# Nanobody designs against a bacterial monooxygenase

Target, a bacterial monooxygenase: MTEGPTLLIFDFPARPPGGPEQVAALRALAKDIAAEPGLLWKIWTESAEEKRAGGVYLFRSRAAAEAYHARHAARLAKAGITEIEATYRDVNETLSRVTRAPLG

Starting nanobody (both chains numbered sequentially, without an antibody scheme): EVQLVESGGGVVQPGGSLRLSCAASGFTFSDAPMYWYRQAAGIERELIARIDEDGSTYYVDSVKGRFTISRDNSENTMYLQMNSLRAEDTGLYYCAAIVFRLEKSRPALYWGQGTLVTVSS

Predicted starting complex, target first:
């Protein structure tokens, strides 16, 4: 069975960043995540109303997504974020390309 | 207070080697991913190497095979071994850490002061 591209949807409680230092730290984390093995892209998501943050990630494989999931969840737990919702989806590549999804 | 202090910069000929060190304090070193950034004149700082908490590494293509990042958690120190140095490697080298702490609720970014590496004949 061939592992194909995997979508990871991550969602957890978070407040909006409180100032320029926190914004700069998130930009640095974004550069770190951009170098994550197997990641093709991430769309950063947020809801001020629900006080949530997260992302939609496309990985080359389920294994790459799972490795990132474990690593990032451990980091968030050190910041006191332990209620993390993670959803995995396979990608229908043929249909997604028709709608111009950036599958690499 | 978090402090990152780089050392080991200097002047070296093309093809030469340098070893940079970053001594860290004020946080649990083994819990944080650590980074080397480089800033050449007129250019934004660029990430060149990363070492995660578990020792996994990443390098940008321009340094891959020539530079080796490592960490010694018992000494709270990160290193960058730079071999086969080229003129384009000239710049300020910064140590950085992203620290995840309860009191912050978010990641926090810290930088060292930078150490200068000059590659010239």
């Amino acid at each position: 069975m061939t592992e194909g591209p995997t979508l990871l949807i991550f969602d957890f409680p978070a407040r909006p960043p409180g100032g320029p230092e926190q914004v700069a730290a998130l930009r640095a984390l974004a550069k770190d995540i951009a170098a994550e093995p197997g990641l093709l892209w991430k769309i950063w998501t947020e809801s001020a109303e629900e006080k949530r943050a997260g992302g939609v990630y496309l990985f080359r494989s389920r294994a790459a997504a799972e490795a990132y999931h474990a690593r990032h969840a451990a980091r968030l737990a050190k910041a006191g974020i332990t209620e993390i919702e993670a959803t995995y989806r396979d990608v229908n590549e043929t249909l997604s390309r028709v709608t111009r999804a950036p599958l690499g | 207070e978090v402090q990152l202090v780089e050392s080991g910069g200097g002047v070296v000929q093309p093809g030469g080697s340098l070893r940079l060190s970053c001594a860290a304090s004020g946080f649990t070193f083994s819990d944080a991913p650590m980074y080397w950034y480089r800033q050449a004149a007129g250019i934004e700082r660029e990430l060149i190497a990363r070492i995660d908490e578990d020792g996994s590494t990443y390098y940008v293509d321009s340094v891959k095979g020539r530079f080796t990042i490592s960490r010694d958690n018992s000494e709270n120190t990160m290193y960058l071994q730079m071999n086969s140095l080229r003129a384009e490697d000239t710049g300020l080298y910064y140590c950085a850490a992203i620290v995840f702490r309860l009191e912050k609720s978010r990641p926090a970014l810290y930088w060292g002061q930078g150490t200068l590496v000059t590659v010239s004949s």

All structures and effects on binding were computational predictions rather than measurements.

## 1. Pro33 to Ile and Ile98 to Leu

Binder Pro33 in CDR1 rested against target Arg75, and Ile98 in CDR3 against target Ala28 and Leu29. In our computational screen, swapping them for Ile and Leu was predicted to strengthen binding greatly, and this design became the parent.

Both kept their partners, while Ile33 added target Asp32 and Leu98 added Ala25. Binder Tyr35 shifted its hydrogen bond from target Asp32 to the Ala28 backbone, and framework Leu47 met target Lys31. The pair probably fitted the helical surface more snugly, though neither swap was tested alone.

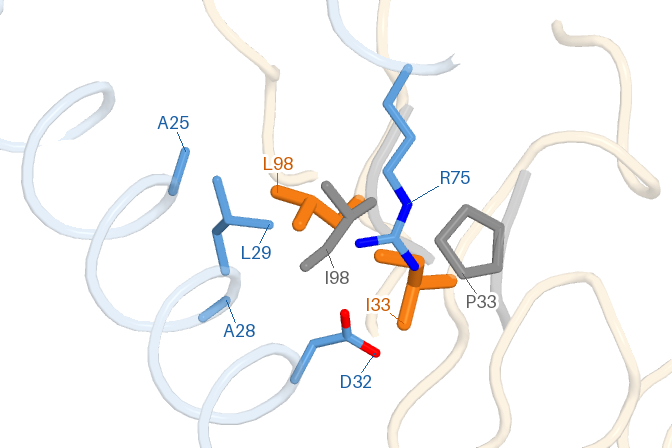
Pro33 to Ile and Ile98 to Leu, with old side chains gray, new ones orange, and target Ala25, Ala28, Leu29, Asp32 and Arg75 blue. Each close-up shows one of several predicted models, with close polar atoms joined by dashes; the discussion ignores those that don't recur across predictions.

## 2. Ser105 to Phe and Arg106 to Thr

In CDR3, Ser105 grazed target Ala79 and Ile81, while Arg106 lay against target Pro16 and Pro17 and hydrogen-bonded to the Arg15 backbone. With both swaps, the modelled association seemed to deteriorate, so the parent stayed.

Phe105 packed against target Arg15 and Ile81, and Thr106 hydrogen-bonded to Gln22. Binder Tyr35 and Leu47 lost their new contacts, suggesting that the altered loop disturbed the fit elsewhere.

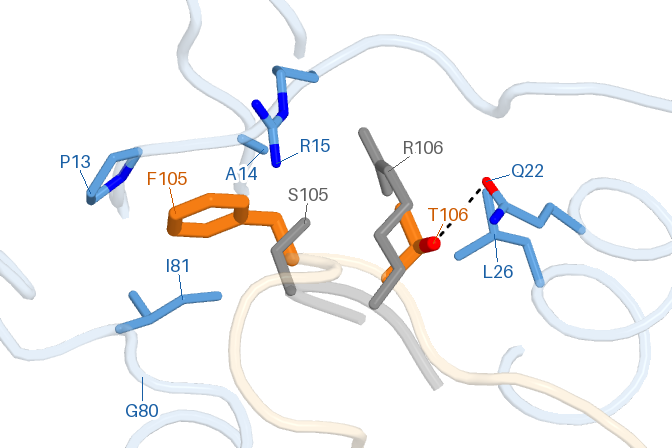
Ser105 to Phe and Arg106 to Thr, near target Arg15, Gln22 and Ile81.

## 3. Asp52 to Asn

Asp52 in CDR2 formed a salt bridge with target Arg71 but sat close to the like-charged Asp32. Introducing Asn was expected to raise binding, and the swap was carried forward.

Asn52 only brushed target Asp32, Arg71 and Arg75, and binder Glu53 also lost its bridge to Arg71, although CDR3 gained contacts. Relief of the repulsion from Asp32 plausibly outweighed the lost bridges.

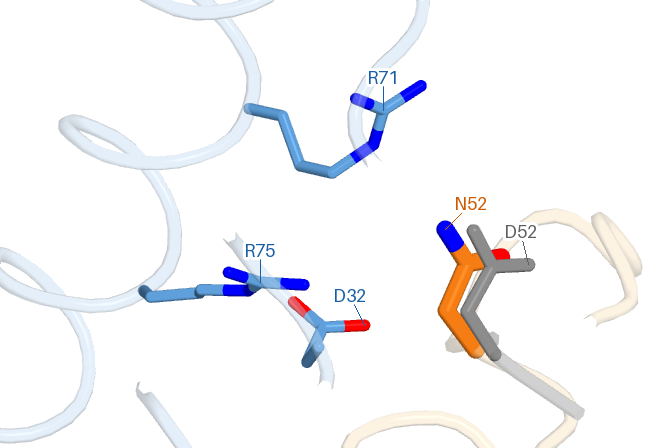
Asp52 to Asn, among target Asp32, Arg71 and Arg75.

## 4. Asp54 to Glu

We evaluated Glu in place of CDR2 Asp54, which was salt-bridged to target Arg71. This design was predicted to bind more strongly than the parent and replaced it.

Glu54 kept the bridge, and binder Leu102 gained a backbone hydrogen bond with target Lys78. The longer side chain may have let the charges pair with less strain.

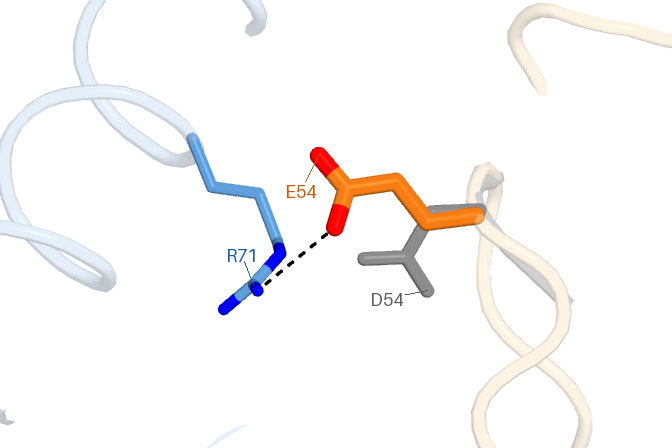
Asp54 to Glu, beside target Arg71.

## 5. Ser105 to Gly

Ser105 in CDR3 made only glancing contact with target Ala79 and Ile81. In the Gly variant, predicted recognition of the target was intact but no better, and the parent was retained.

Gly105 skimmed the same residues, and binder Phe100 picked up target Ala79. The serine hydroxyl apparently contributed little.

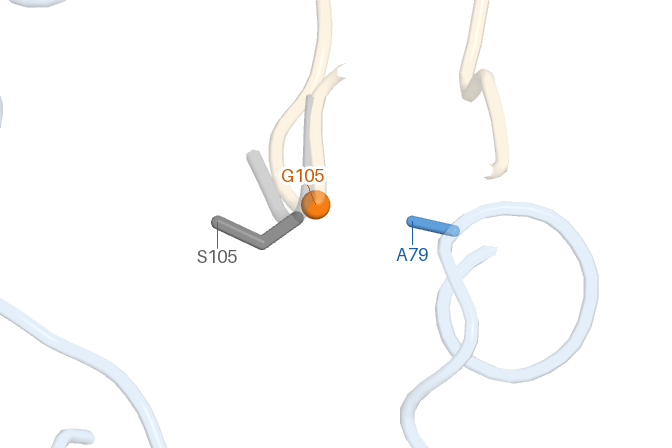
Ser105 to Gly, near target Ala79.

## 6. Asn52 to Arg

Asn52 in CDR2 lightly touched target Asp32, Arg71 and Arg75. The Arg variant was set against the parent, and its computed binding was far inferior.

Arg52 formed salt bridges with target Asp32 and Glu36, but pressed against Arg71 and approached Arg75. Binder Leu47 lost target Lys31, and binder Arg50 lost its bond to the Asp32 backbone. Crowding and repulsion probably cost more than the new bridges returned.

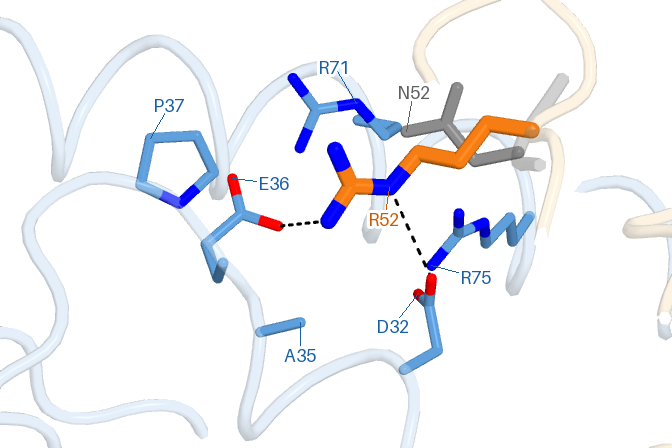
Asn52 to Arg, among target Asp32, Glu36, Arg71 and Arg75.

## 7. Leu98 to Arg and Arg106 to Ile

In CDR3, Leu98 covered target Ala25, Ala28 and Leu29, while Arg106 touched target Pro17 and Gln22 and bonded to the Arg15 backbone. Together, the swaps were predicted to weaken binding severely and were dropped.

The binder could not be placed reliably, leaving no new contacts to interpret. Burying a charge against the nonpolar patch at binder position 98 was a plausible cause, but was not isolated.

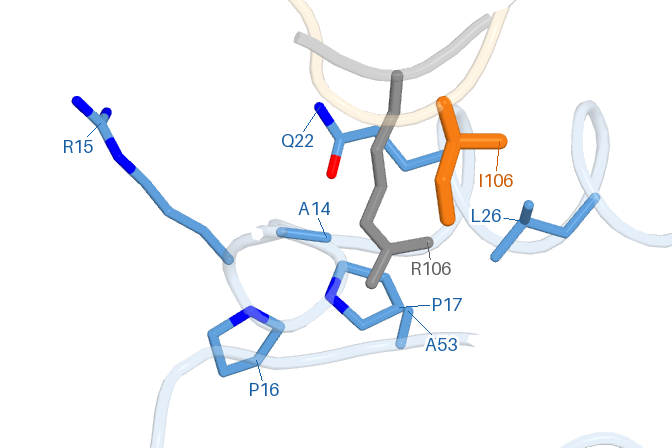
Arg106 to Ile, with the variant laid onto the parent's pose, near target Arg15, Pro17 and Gln22.

## 8. Phe100 to Gln and Pro107 to Trp

CDR3 Phe100 lay against target Leu29 and Arg75, and Pro107 against target Leu26. With these swaps, the modelled association seemed to deteriorate sharply, and the parent stood.

Gln100 touched target Ala79, while Trp107 took over Leu29 and Arg75. Binder Leu102 and Arg106 lost their hydrogen bonds to the target backbone. Removing one aromatic side chain and inserting a larger one elsewhere likely rearranged the loop.

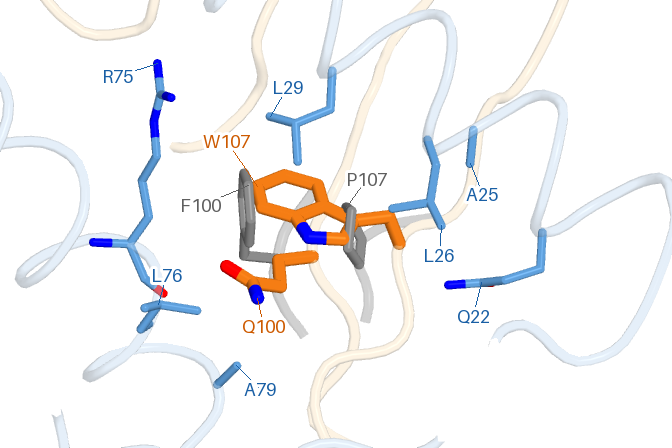
Phe100 to Gln and Pro107 to Trp, near target Leu26, Leu29, Arg75 and Ala79.

## 9. Arg101 to Ser

Arg101 in CDR3 scarcely reached target Lys78 and Ala79. Introducing Ser was expected to leave binding intact, and the parent remained.

Ser101 had the same marginal contacts, suggesting that neither the length nor the charge of arginine mattered much here.

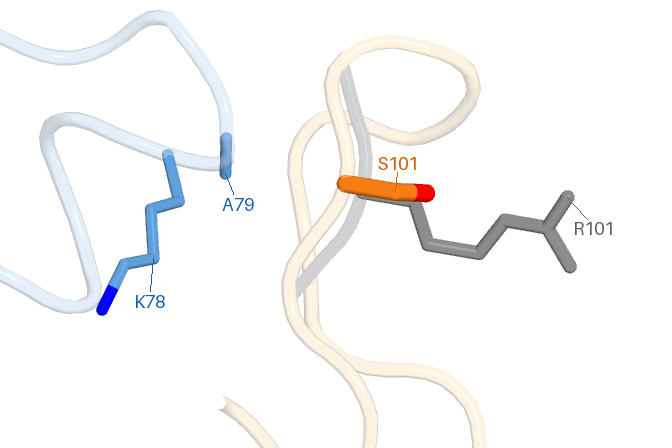
Arg101 to Ser, beside target Lys78 and Ala79.

## 10. Val99 to Ile

We evaluated Ile in place of CDR3 Val99, which had no consistent contact with the target. This design was predicted to bind about as strongly as the parent and was not adopted.

Binder Arg50 gained packing against target Asp32, but Ile99 found no steady partner, which probably made its extra carbon irrelevant.

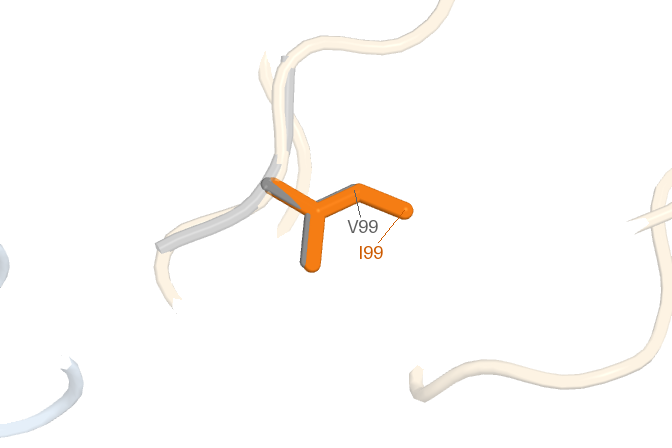
Val99 to Ile, with no target residue close enough to draw.

## 11. Arg50 to His and Arg106 to Ile

Arg50 in CDR2 held target Asp32 through a salt bridge and a bond to its backbone. Arg106 in CDR3 contacted target Pro17, Gln22 and the Arg15 backbone. In the double variant, predicted recognition was essentially unchanged, so the parent was kept.

His50 hydrogen-bonded to and packed against Asp32, while Ile106 lay against target Pro17, Gln22 and Leu26. Each may have substituted adequately, although a gain and a loss could also have cancelled.

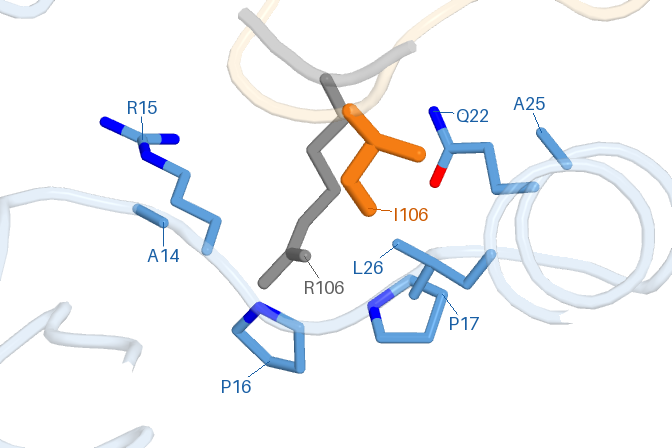
Arg106 to Ile, near target Pro17, Gln22 and Leu26.

## 12. Leu109 to Ile

Leu109 in CDR3 rested on target Ala24, Ala25 and Ala28. Set against the parent, the Ile variant was indistinguishable in computed binding and was not taken forward.

Ile109 kept Ala24 and Ala25 but lost Ala28. Either aliphatic shape seemed sufficient for this alanine-rich helix face.

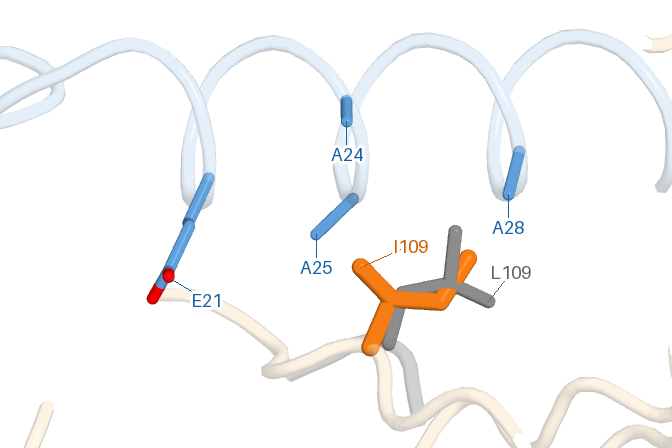
Leu109 to Ile, beside target Ala24, Ala25 and Ala28.

## 13. Asp31 to Pro

Asp31 in CDR1 leaned on target Lys78 and formed a salt bridge with it. In our screen, Pro was predicted to weaken binding greatly, and the swap was discarded.

No dependable arrangement of the complex emerged. Proline removed the charge and restricted the backbone, and either change could have been responsible.

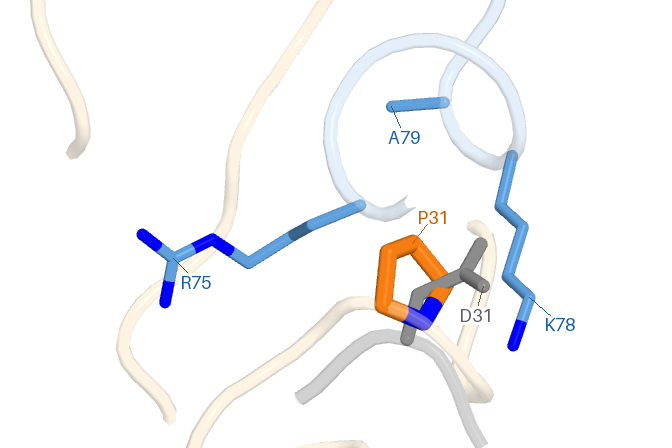
Asp31 to Pro, near target Arg75, Lys78 and Ala79.

## 14. Phe100 to Tyr

Phe100 in CDR3 sat against target Leu29 and Arg75. With Tyr, the modelled association seemed to hold level, leaving the parent in place.

Tyr100 contacted target Arg75 and Ala79. Binder Glu103 gained a backbone hydrogen bond with Ala79, while binder Pro107 lost target Leu26. Keeping an aromatic ring probably preserved enough packing for these shifts to balance.

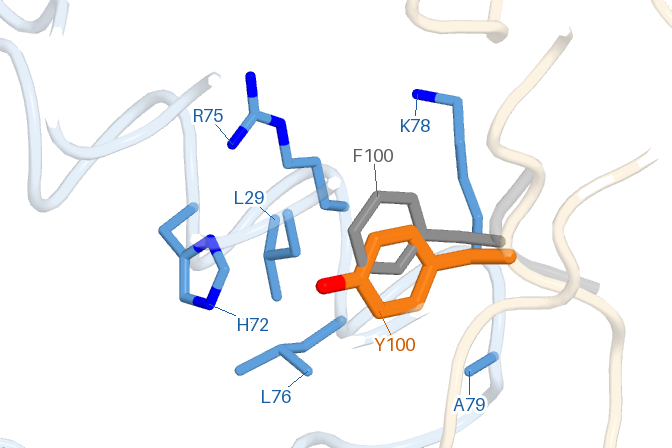
Phe100 to Tyr, among target Leu29, Arg75 and Ala79.

## 15. Arg106 to Glu and Pro107 to Arg

In CDR3, Arg106 engaged target Arg15, Pro17 and Gln22, and Pro107 rested on target Leu26. Introducing Glu and Arg was expected to lower binding substantially, and neither was kept.

Glu106 packed against and hydrogen-bonded to Gln22, while Arg107 merely skirted target Ala25, Leu26, Leu29 and Leu76. Binder Phe100 lost Leu29. A charge likely suited this greasy surface poorly, and losing proline may have loosened the loop, but the swaps were not separated.

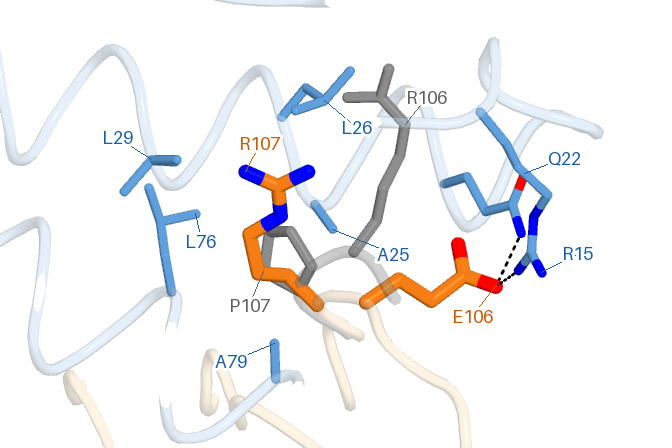
Arg106 to Glu and Pro107 to Arg, near target Gln22, Leu26, Leu29 and Leu76.

## 16. Arg101 to Ser and Ala108 to Val

We evaluated paired swaps in CDR3, where Arg101 grazed target Lys78 and Ala79, and Ala108 grazed target Ala25. This design was predicted to bind more strongly than the parent and succeeded it.

Both new residues remained peripheral. Binder Phe100 gained target Ala79, whereas Leu98 lost target Ala28 and Arg106 lost target Arg15 and Pro17. Since Ser101 alone had been neutral, Val108 appeared responsible, by itself or together with Ser101. The contacts did not explain the gain.

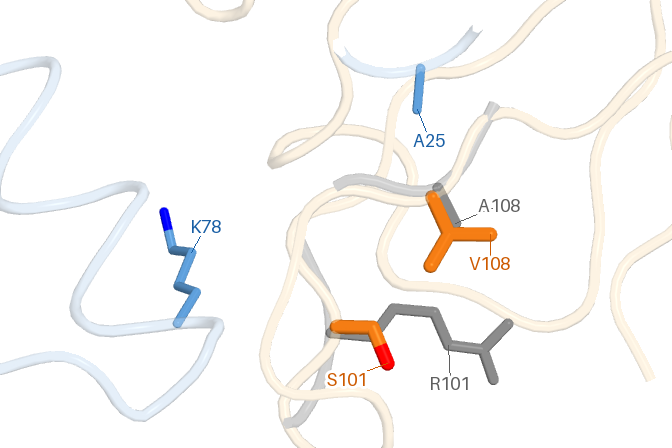
Arg101 to Ser and Ala108 to Val, with target Ala25 and Lys78.

## 17. Leu102 to Glu and Ser105 to Trp

CDR3 Leu102 shared a backbone hydrogen bond with target Lys78, and Ser105 brushed target Ala79 and Ile81. In the double variant, predicted recognition was poorer, and the parent stayed.

Glu102 kept the bond and added target Ala79, while Trp105 lay against target Arg15. The contacts gave no clear cause, although, as in design 2, a bulky ring at binder position 105 may have been hard to accommodate.

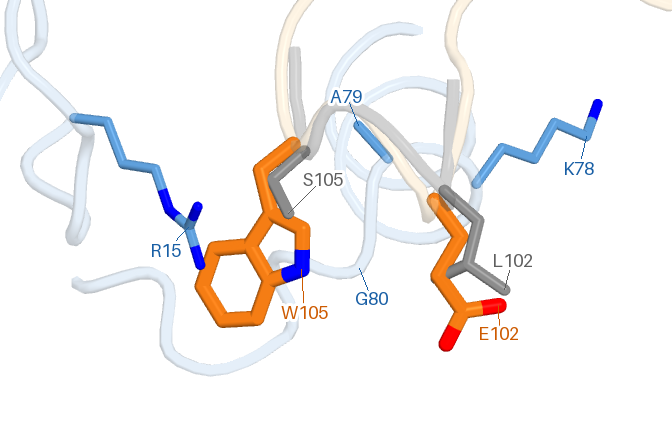
Leu102 to Glu and Ser105 to Trp, near target Arg15, Lys78 and Ala79.

## What the predictions favored

Design 16 was the best overall, with predicted binding far better than the start. It carried Pro33 to Ile, Asp52 to Asn, Asp54 to Glu, Ile98 to Leu, Arg101 to Ser and Ala108 to Val.

Final nanobody: EVQLVESGGGVVQPGGSLRLSCAASGFTFSDAIMYWYRQAAGIERELIARINEEGSTYYVDSVKGRFTISRDNSENTMYLQMNSLRAEDTGLYYCAALVFSLEKSRPVLYWGQGTLVTVSS

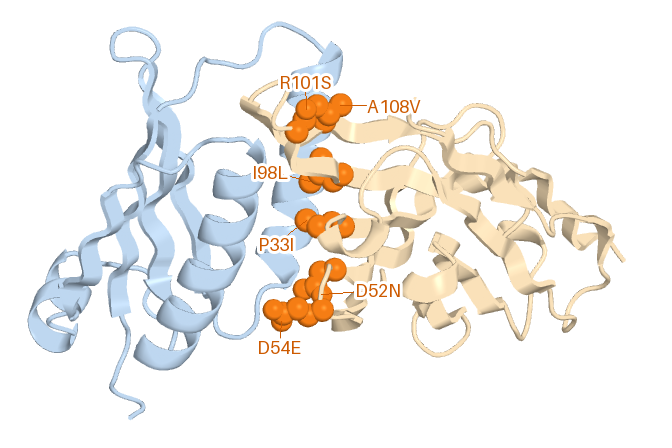
The final complex, with the target pale blue, the binder pale orange and side chains that differ from the start as orange spheres.

The predictions favored nonpolar packing across the target's helices: aliphatic residues at binder positions 98 and 109 over the Ala24 to Leu29 stretch, Ile33 against target Asp32 and Arg75, and Phe or Tyr at 100 against Arg75. Val was preferred to Ala at the peripheral position 108.

Around this core, binder Asp31, Glu53 and Glu54 paired with target Lys78, Arg75 and Arg71, respectively. A hydrogen-bond donor at binder position 50 engaged target Asp32, and binder Tyr35 and Leu102 bonded to the target backbone. Position 52, lying between opposite target charges, did better with neutral Asn than with Asp or Arg.

The predictions argued most directly against Pro31 and Arg52 in the binder. Paired swaps also cautioned against a charge at 98, losing the ring at 100, bulky aromatics at 105, and replacing Pro107 with a large or charged residue.